Fitting a helical minibinder to a bacterial isomerase

A surface that mixes charged side chains, exposed backbone and small nonpolar patches poses an awkward problem: every polar group that a binder covers gives up water and needs a suitable partner in return. The site considered here, formed mainly by loops and helices of N-(5'-phosphoribosyl)anthranilate isomerase from Clostridium kluyveri, is such a surface. The structures and binding effects described, however plausible, are computed rather than measured.

The target sequence is: MIKVKICGLKRDEDIKCVNRYKPDYVGFVFSKSKRQVNLEQAKMLIANLDSSIKSVGVFVDEALEYVYNTSKILALDVIQFHGLEDEEYMRHFNEFTIWKALKVRCREDILNLNYKYADGIVLDNKTAGSGKCFDWDIARHIKIKKDLILAGGINEENVETAAYIVNPDIVDVSSGVESQGYKDSSKIKMFIEKVRNIK

The starting 78-residue minibinder is: NSLKIAIIKIQLIILEKIAKKAASIFDKMKQFVKDNAGGTKLGKYIYEKIRKAEHFVARSLRFIMNILRRRLIKLLAQ

This is the structural model for those sequences.
């Protein structure tokens, strides 16, 4: 029922792991971070990705032409905008499936989820990649026709509670399945199994 | 595999030309409605219907092209 996204893939080992345990989505981060990949790195990783797994490109306030060309060349299934990208920027990506990320501090940050050019809304904490969660009760009563993606500090220990409170379509994990800065195969396996057993 | 790669590239060129032509047609339709009825409730309704059709067509063509692009990526990695 609830789908799983594993974000921040960078190594060949990460691809081998997700091919074995088959999350629904995997994310590649093109913006500055310790998980950053460039076009050529991502191309090699995607070439070996199981065809059942959907690819998500994560971008933060990048140049329009760069995002467009990268997404086309890699045949990305989803573009995720995690910066200050507005509707005017996003309208240029009309042919793509688009997720817009919101940094949630308080209820005010989610009062208007009617993004004309987004197919999904990602709820993340104010400090992306911090490993900390926002107060999920803020998002308890969200009802939208778009995909709702819950991110920010998600891990095996808290995902059931987060899912119960928010009722998302997709749960997104990054650092919560890492050991010493690298994706951990056992943690990925356990996380996917935990989510598959919800509802 | 060089023949399969060439065929896929030609297919992608054709599909991109079709997508560009479709986008041009939708732009002309939207402009016509805006010029002739843009301030009316009916004009705004028709404009939105054209925009949704444009979105659907663009997405459908992209989906097909992505199938071919993934095949191309895999073949080039061999």

The binder meets the target chiefly through its second helix. Each candidate is made from, and compared with, the best design so far, called the baseline.

The first candidate changes Glu16 to Asn and is predicted to bind worse. Glu16, on the binder's first helix, forms a salt bridge with target Lys72. A shorter, neutral amide cannot supply that pairing, which may explain why the variant has no reliably modelled position on the target.

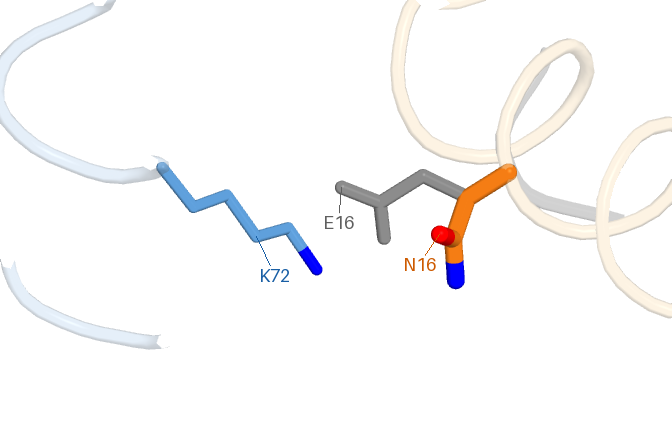
Glu16 to Asn is shown near target Lys72, with the old side chain gray, the new one orange and the target residue blue. The close-ups each come from a single predicted structure, whose polar contacts are dashed; the description keeps to bonds found in a majority of the models.

On the second helix, Arg70 to Val is a large step backward in predicted binding. Arg70 forms a salt bridge with target Asp77 and a hydrogen bond to the backbone of target Ala75. Valine's side chain can make neither, and the complex becomes uncertain.

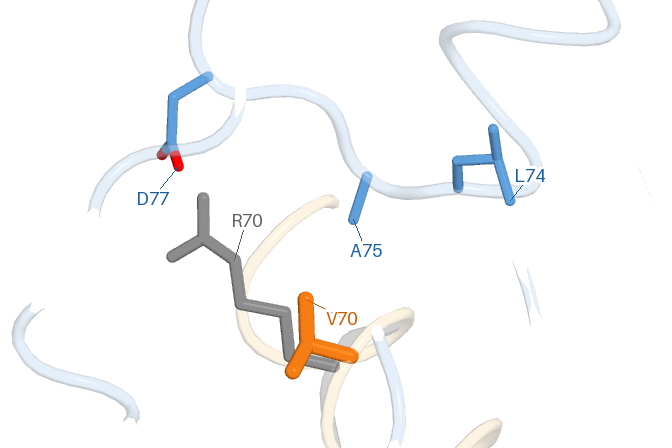
Arg70 to Val is overlaid on the baseline pose beside target Leu74, Ala75 and Asp77.

Combining Ala58 to Tyr with Asn66 to Asp sharply lowers computed affinity. Ala58 rests against target Glu95, while Asn66 touches target Ala75 and hydrogen-bonds to the backbone of target Leu76. No dependable pose emerges. Tyrosine may be too bulky, and aspartate lacks the amide's hydrogen-bond donor, but their effects cannot be separated.

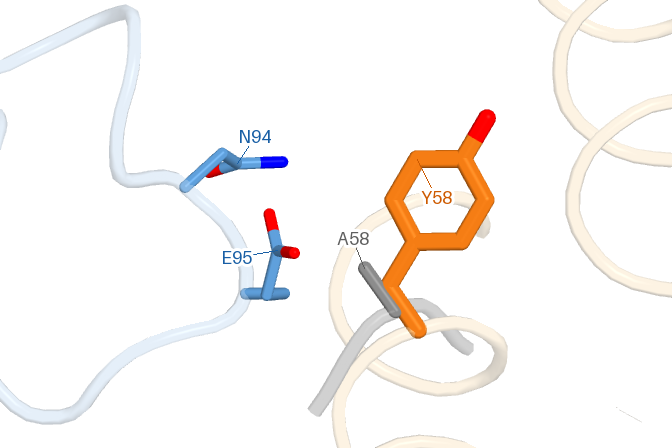
Ala58 to Tyr is overlaid on the baseline pose beside target Asn94 and Glu95.

For Lys74 to Gln, predicted binding moves in neither direction. Lysine only grazes target Ala47 and Leu49. Glutamine settles against Ala47, and binder Ile73 gains contact with target Lys43. The positive charge at this edge of the interface appears dispensable, and the baseline stays.

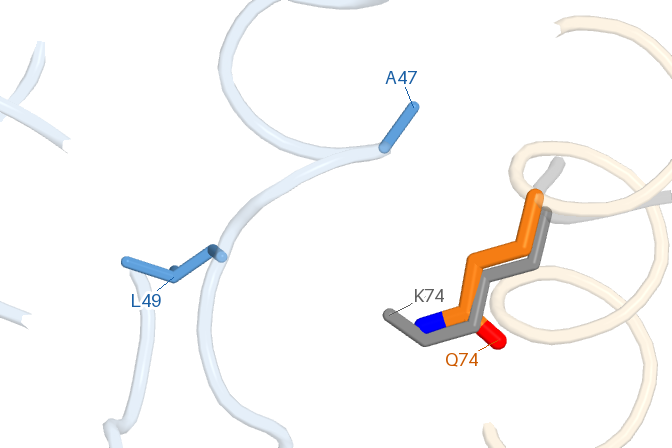
Lys74 to Gln is shown with target Ala47 and Leu49.

The Arg62 to Lys candidate is expected to bind about as well as the baseline. Both side chains lie against target Glu95 and Phe96, but lysine leaves target Lys72 and moves a backbone hydrogen bond from target Ser71 to Leu76. Binder His55 also loses its bond to the backbone of target Asn94. One long cation seems to serve much like another.

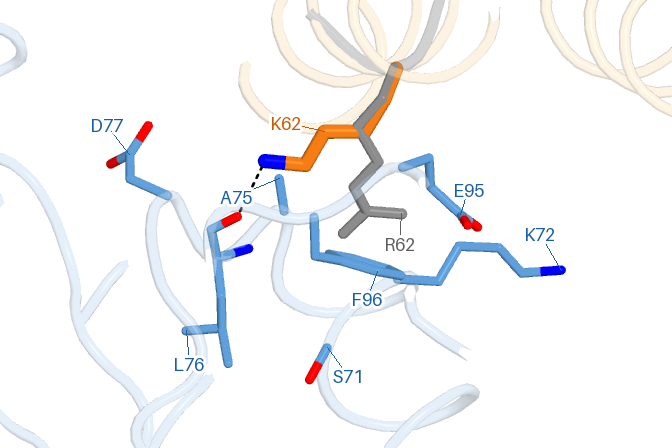
Arg62 to Lys is shown among target Ser71, Lys72, Leu76, Glu95 and Phe96.

Arg59 to Val together with Arg70 to Gly is a major setback for modelled binding. Arg59 touches target Glu95, bonds to the backbone of target Phe96 and pairs with target Asp119. The mutations remove this salt bridge along with Arg70's bridge to target Asp77, and glycine may also loosen the helix. The binder can no longer be placed with confidence.

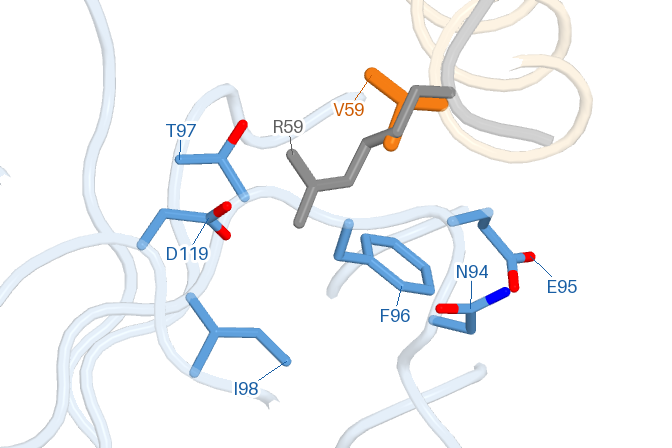
Arg59 to Val is overlaid on the baseline pose near target Glu95, Phe96 and Asp119.

Mutating His55 to Phe keeps predicted affinity near the baseline. Histidine hydrogen-bonds to the side chain and backbone of target Asn94. Phenylalanine instead leans against Asn94 and target Tyr117, while binder Arg70 gains contact with target Ile46 and Ala75. Added packing may offset the lost bonds, but the mutation is not retained.

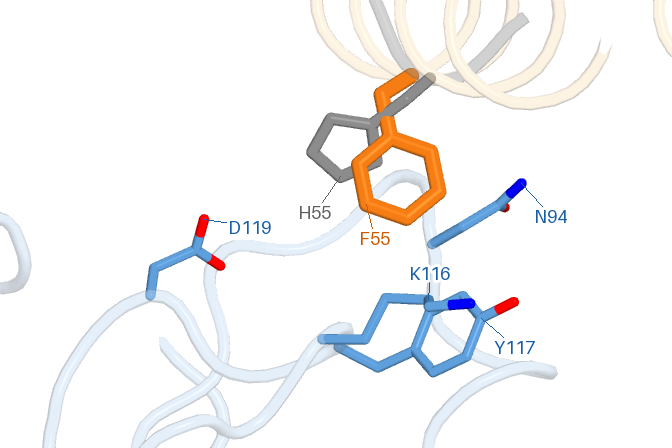
His55 to Phe is shown with target Asn94, Lys116, Tyr117 and Asp119.

With Glu54 to Asp, computed binding moves upward. Glutamate scarcely meets target Asn94, whereas aspartate hydrogen-bonds to it. Binder Ala58 also reaches Asn94, although binder Arg59 loses contact with target Glu95. Since the charge is unchanged, the shorter side chain probably positions its carboxylate better. This candidate becomes the baseline.

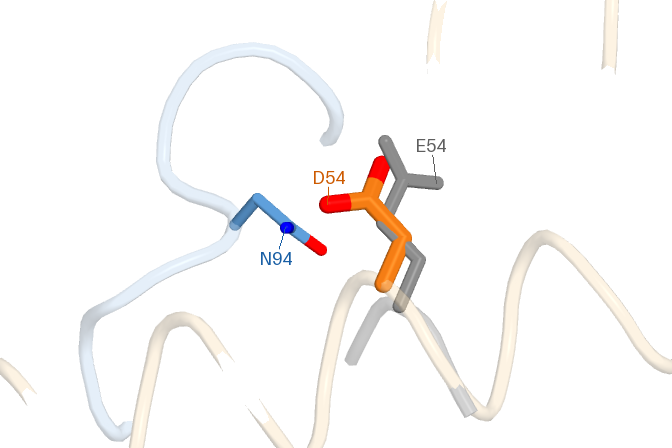
Glu54 to Asp is shown beside target Asn94.

The candidate carrying Arg70 to Lys and Ile73 to Met is predicted to bind far worse. Lysine preserves the salt bridge with target Asp77 and touches target Ala75; methionine keeps isoleucine's contact with target Leu74 but loses target Ala47. The binder shifts, so that its Asp54 and Ala58 lose their interactions with target Asn94, and its Lys74 leaves Ala47. Either mutation could be responsible, but keeping the salt bridge is evidently not enough.

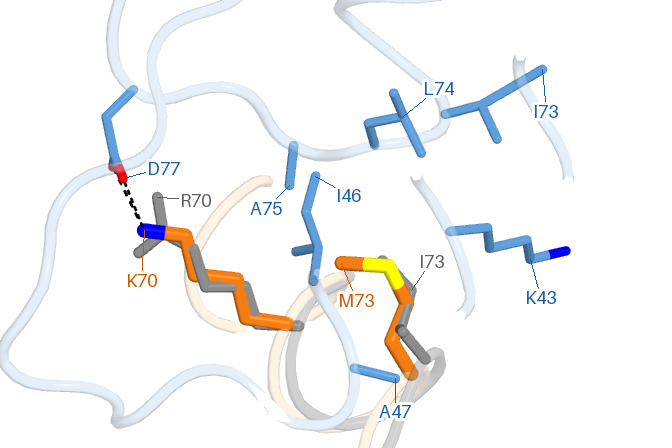
Arg70 to Lys and Ile73 to Met are shown near target Ala47, Leu74, Ala75 and Asp77.

Lys74 to Leu is a step backward in expected binding. Both residues sit against target Ala47, and binder Arg59 regains contact with target Glu95, so the contacts do not explain the decline. A polar side chain may simply suit this edge better.

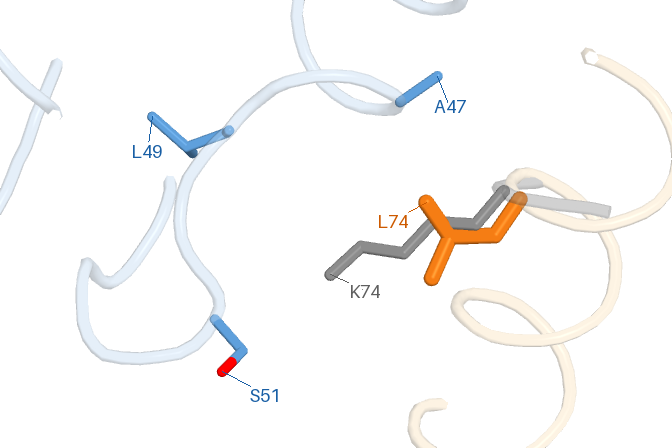
Lys74 to Leu is shown with target Ala47, Leu49 and Ser51.

Changing His55 to Asn leaves computed affinity about level. Asparagine keeps the hydrogen bond to the backbone of target Asn94 and adds one to its side chain. Binder Arg59 gains interactions with target Asn94 and Glu95, and binder Ile73 with target Lys43, but binder Asp54 and Ala58 lose theirs with Asn94. These exchanges appear to cancel, and histidine stays.

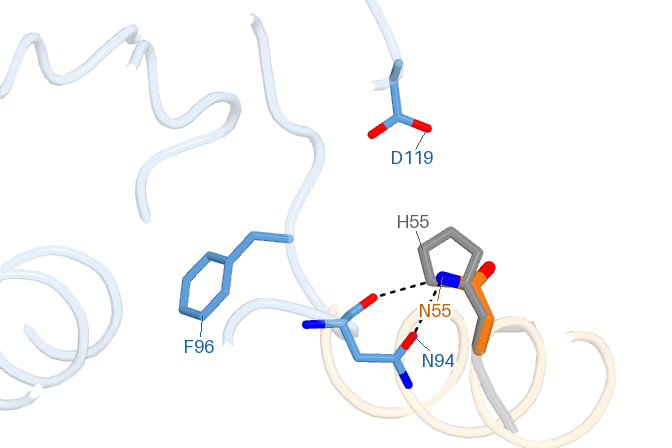
His55 to Asn is shown with target Asn94, Phe96 and Asp119.

For Arg62 to Asn, the predicted change in binding is steeply upward. In the current baseline, arginine lies against target Glu95 and Phe96 and hydrogen-bonds to target Thr97 and the backbones of target Leu76 and Glu95. Asparagine keeps only the Glu95 interactions, while binder Ile73 gains contact with target Lys43. The contacts alone do not explain the gain; perhaps a compact amide costs less to immobilize and strip of water than arginine or lysine. Asn62 joins Asp54 in the baseline.

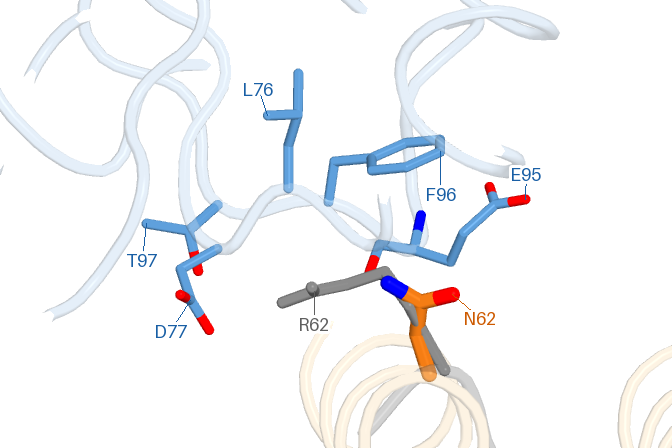
Arg62 to Asn is shown among target Leu76, Asp77, Glu95, Phe96 and Thr97.

The Ala53 to Met candidate is modelled as binding about the same. Neither residue makes a persistent contact with the target, so the extra nonpolar surface presumably has nothing to engage. The baseline is unchanged.

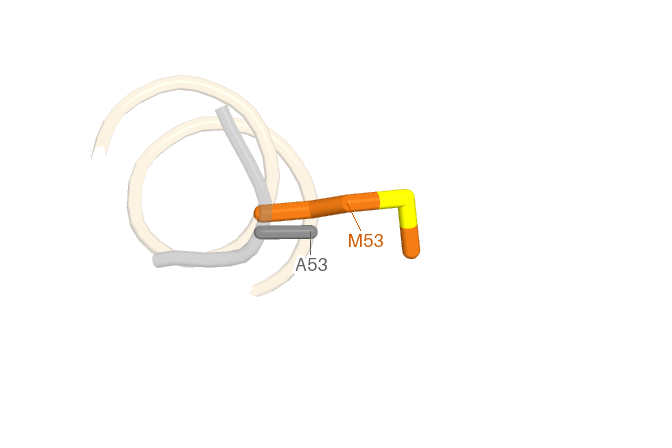
Ala53 to Met is shown with no target residue close enough to draw.

Asn62 to Tyr combined with Lys74 to Ile is a loss for predicted binding. Tyrosine trades the bond to target Glu95 for bonds to the backbones of target Ser71 and Leu76, and lies against Glu95 and target Phe96. Binder Asn66 gains a bond to the backbone of target Ala75, but isoleucine only brushes target Ala47, where lysine rested. Bulk at position 62 or lost polarity at 74 could account for the result.

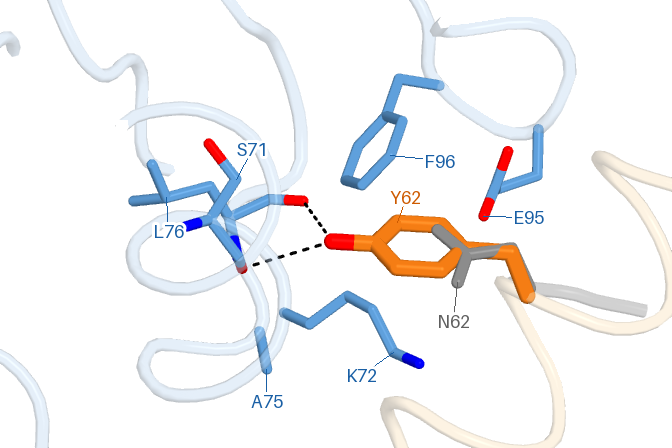
Asn62 to Tyr is shown among target Ser71, Leu76, Glu95 and Phe96.

Pairing Arg59 to Val with Phe63 to Lys raises predicted affinity. Valine gives up the salt bridge with target Asp119 but keeps contact with target Phe96 and adds target Glu95. Phe63 has no steady target partner, whereas lysine lightly touches target Thr97; binder Ala58 loses contact with target Asn94. Compact packing or removal of an unused aromatic ring may help, though neither mutation is tested alone. Both are retained, and the result suggests that the earlier Val59 candidate suffered mainly from its Gly70.

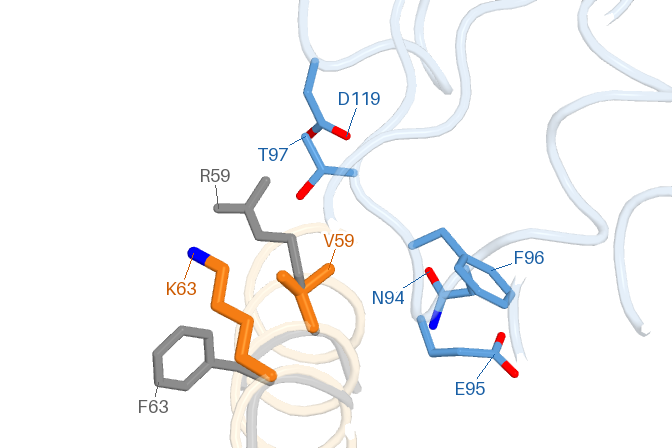
Arg59 to Val and Phe63 to Lys are shown near target Glu95, Phe96, Thr97 and Asp119.

The best design overall carries Asp54, Val59, Asn62 and Lys63. Its modelled interface is confident, and it is predicted to bind far better than the start.

Its sequence is: NSLKIAIIKIQLIILEKIAKKAASIFDKMKQFVKDNAGGTKLGKYIYEKIRKADHFVAVSLNKIMNILRRRLIKLLAQ

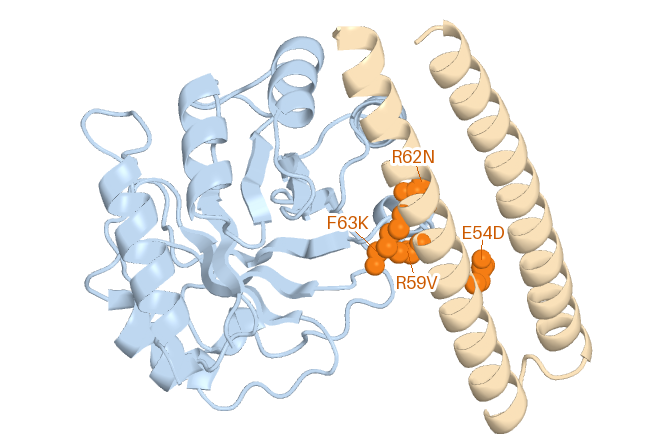
The whole final complex shows the target in pale blue, the binder in pale orange and the side chains that differ from the start as orange spheres.

Against this target, the predictions favor a helix that presents compact side chains to the target loop from Asn94 to Phe96: aspartate at binder position 54 and asparagine at 62 for hydrogen bonds, with alanine at 58 and valine at 59, accompanied by Lys63, for packing. Binder position 55 accepts histidine, phenylalanine or asparagine. Farther along, they favor keeping binder Asn66 against the target backbone, Arg70 paired with target Asp77, and Ile73 on the nonpolar patch of target Ala47 and Leu74. Glutamate at binder position 16 and a polar residue at 74 are also preferred. The changes to avoid are replacing Arg70, making position 74 hydrophobic and, less certainly, adding bulk at 58 or 62, since a side chain that touches more of this surface is not necessarily predicted to bind it better.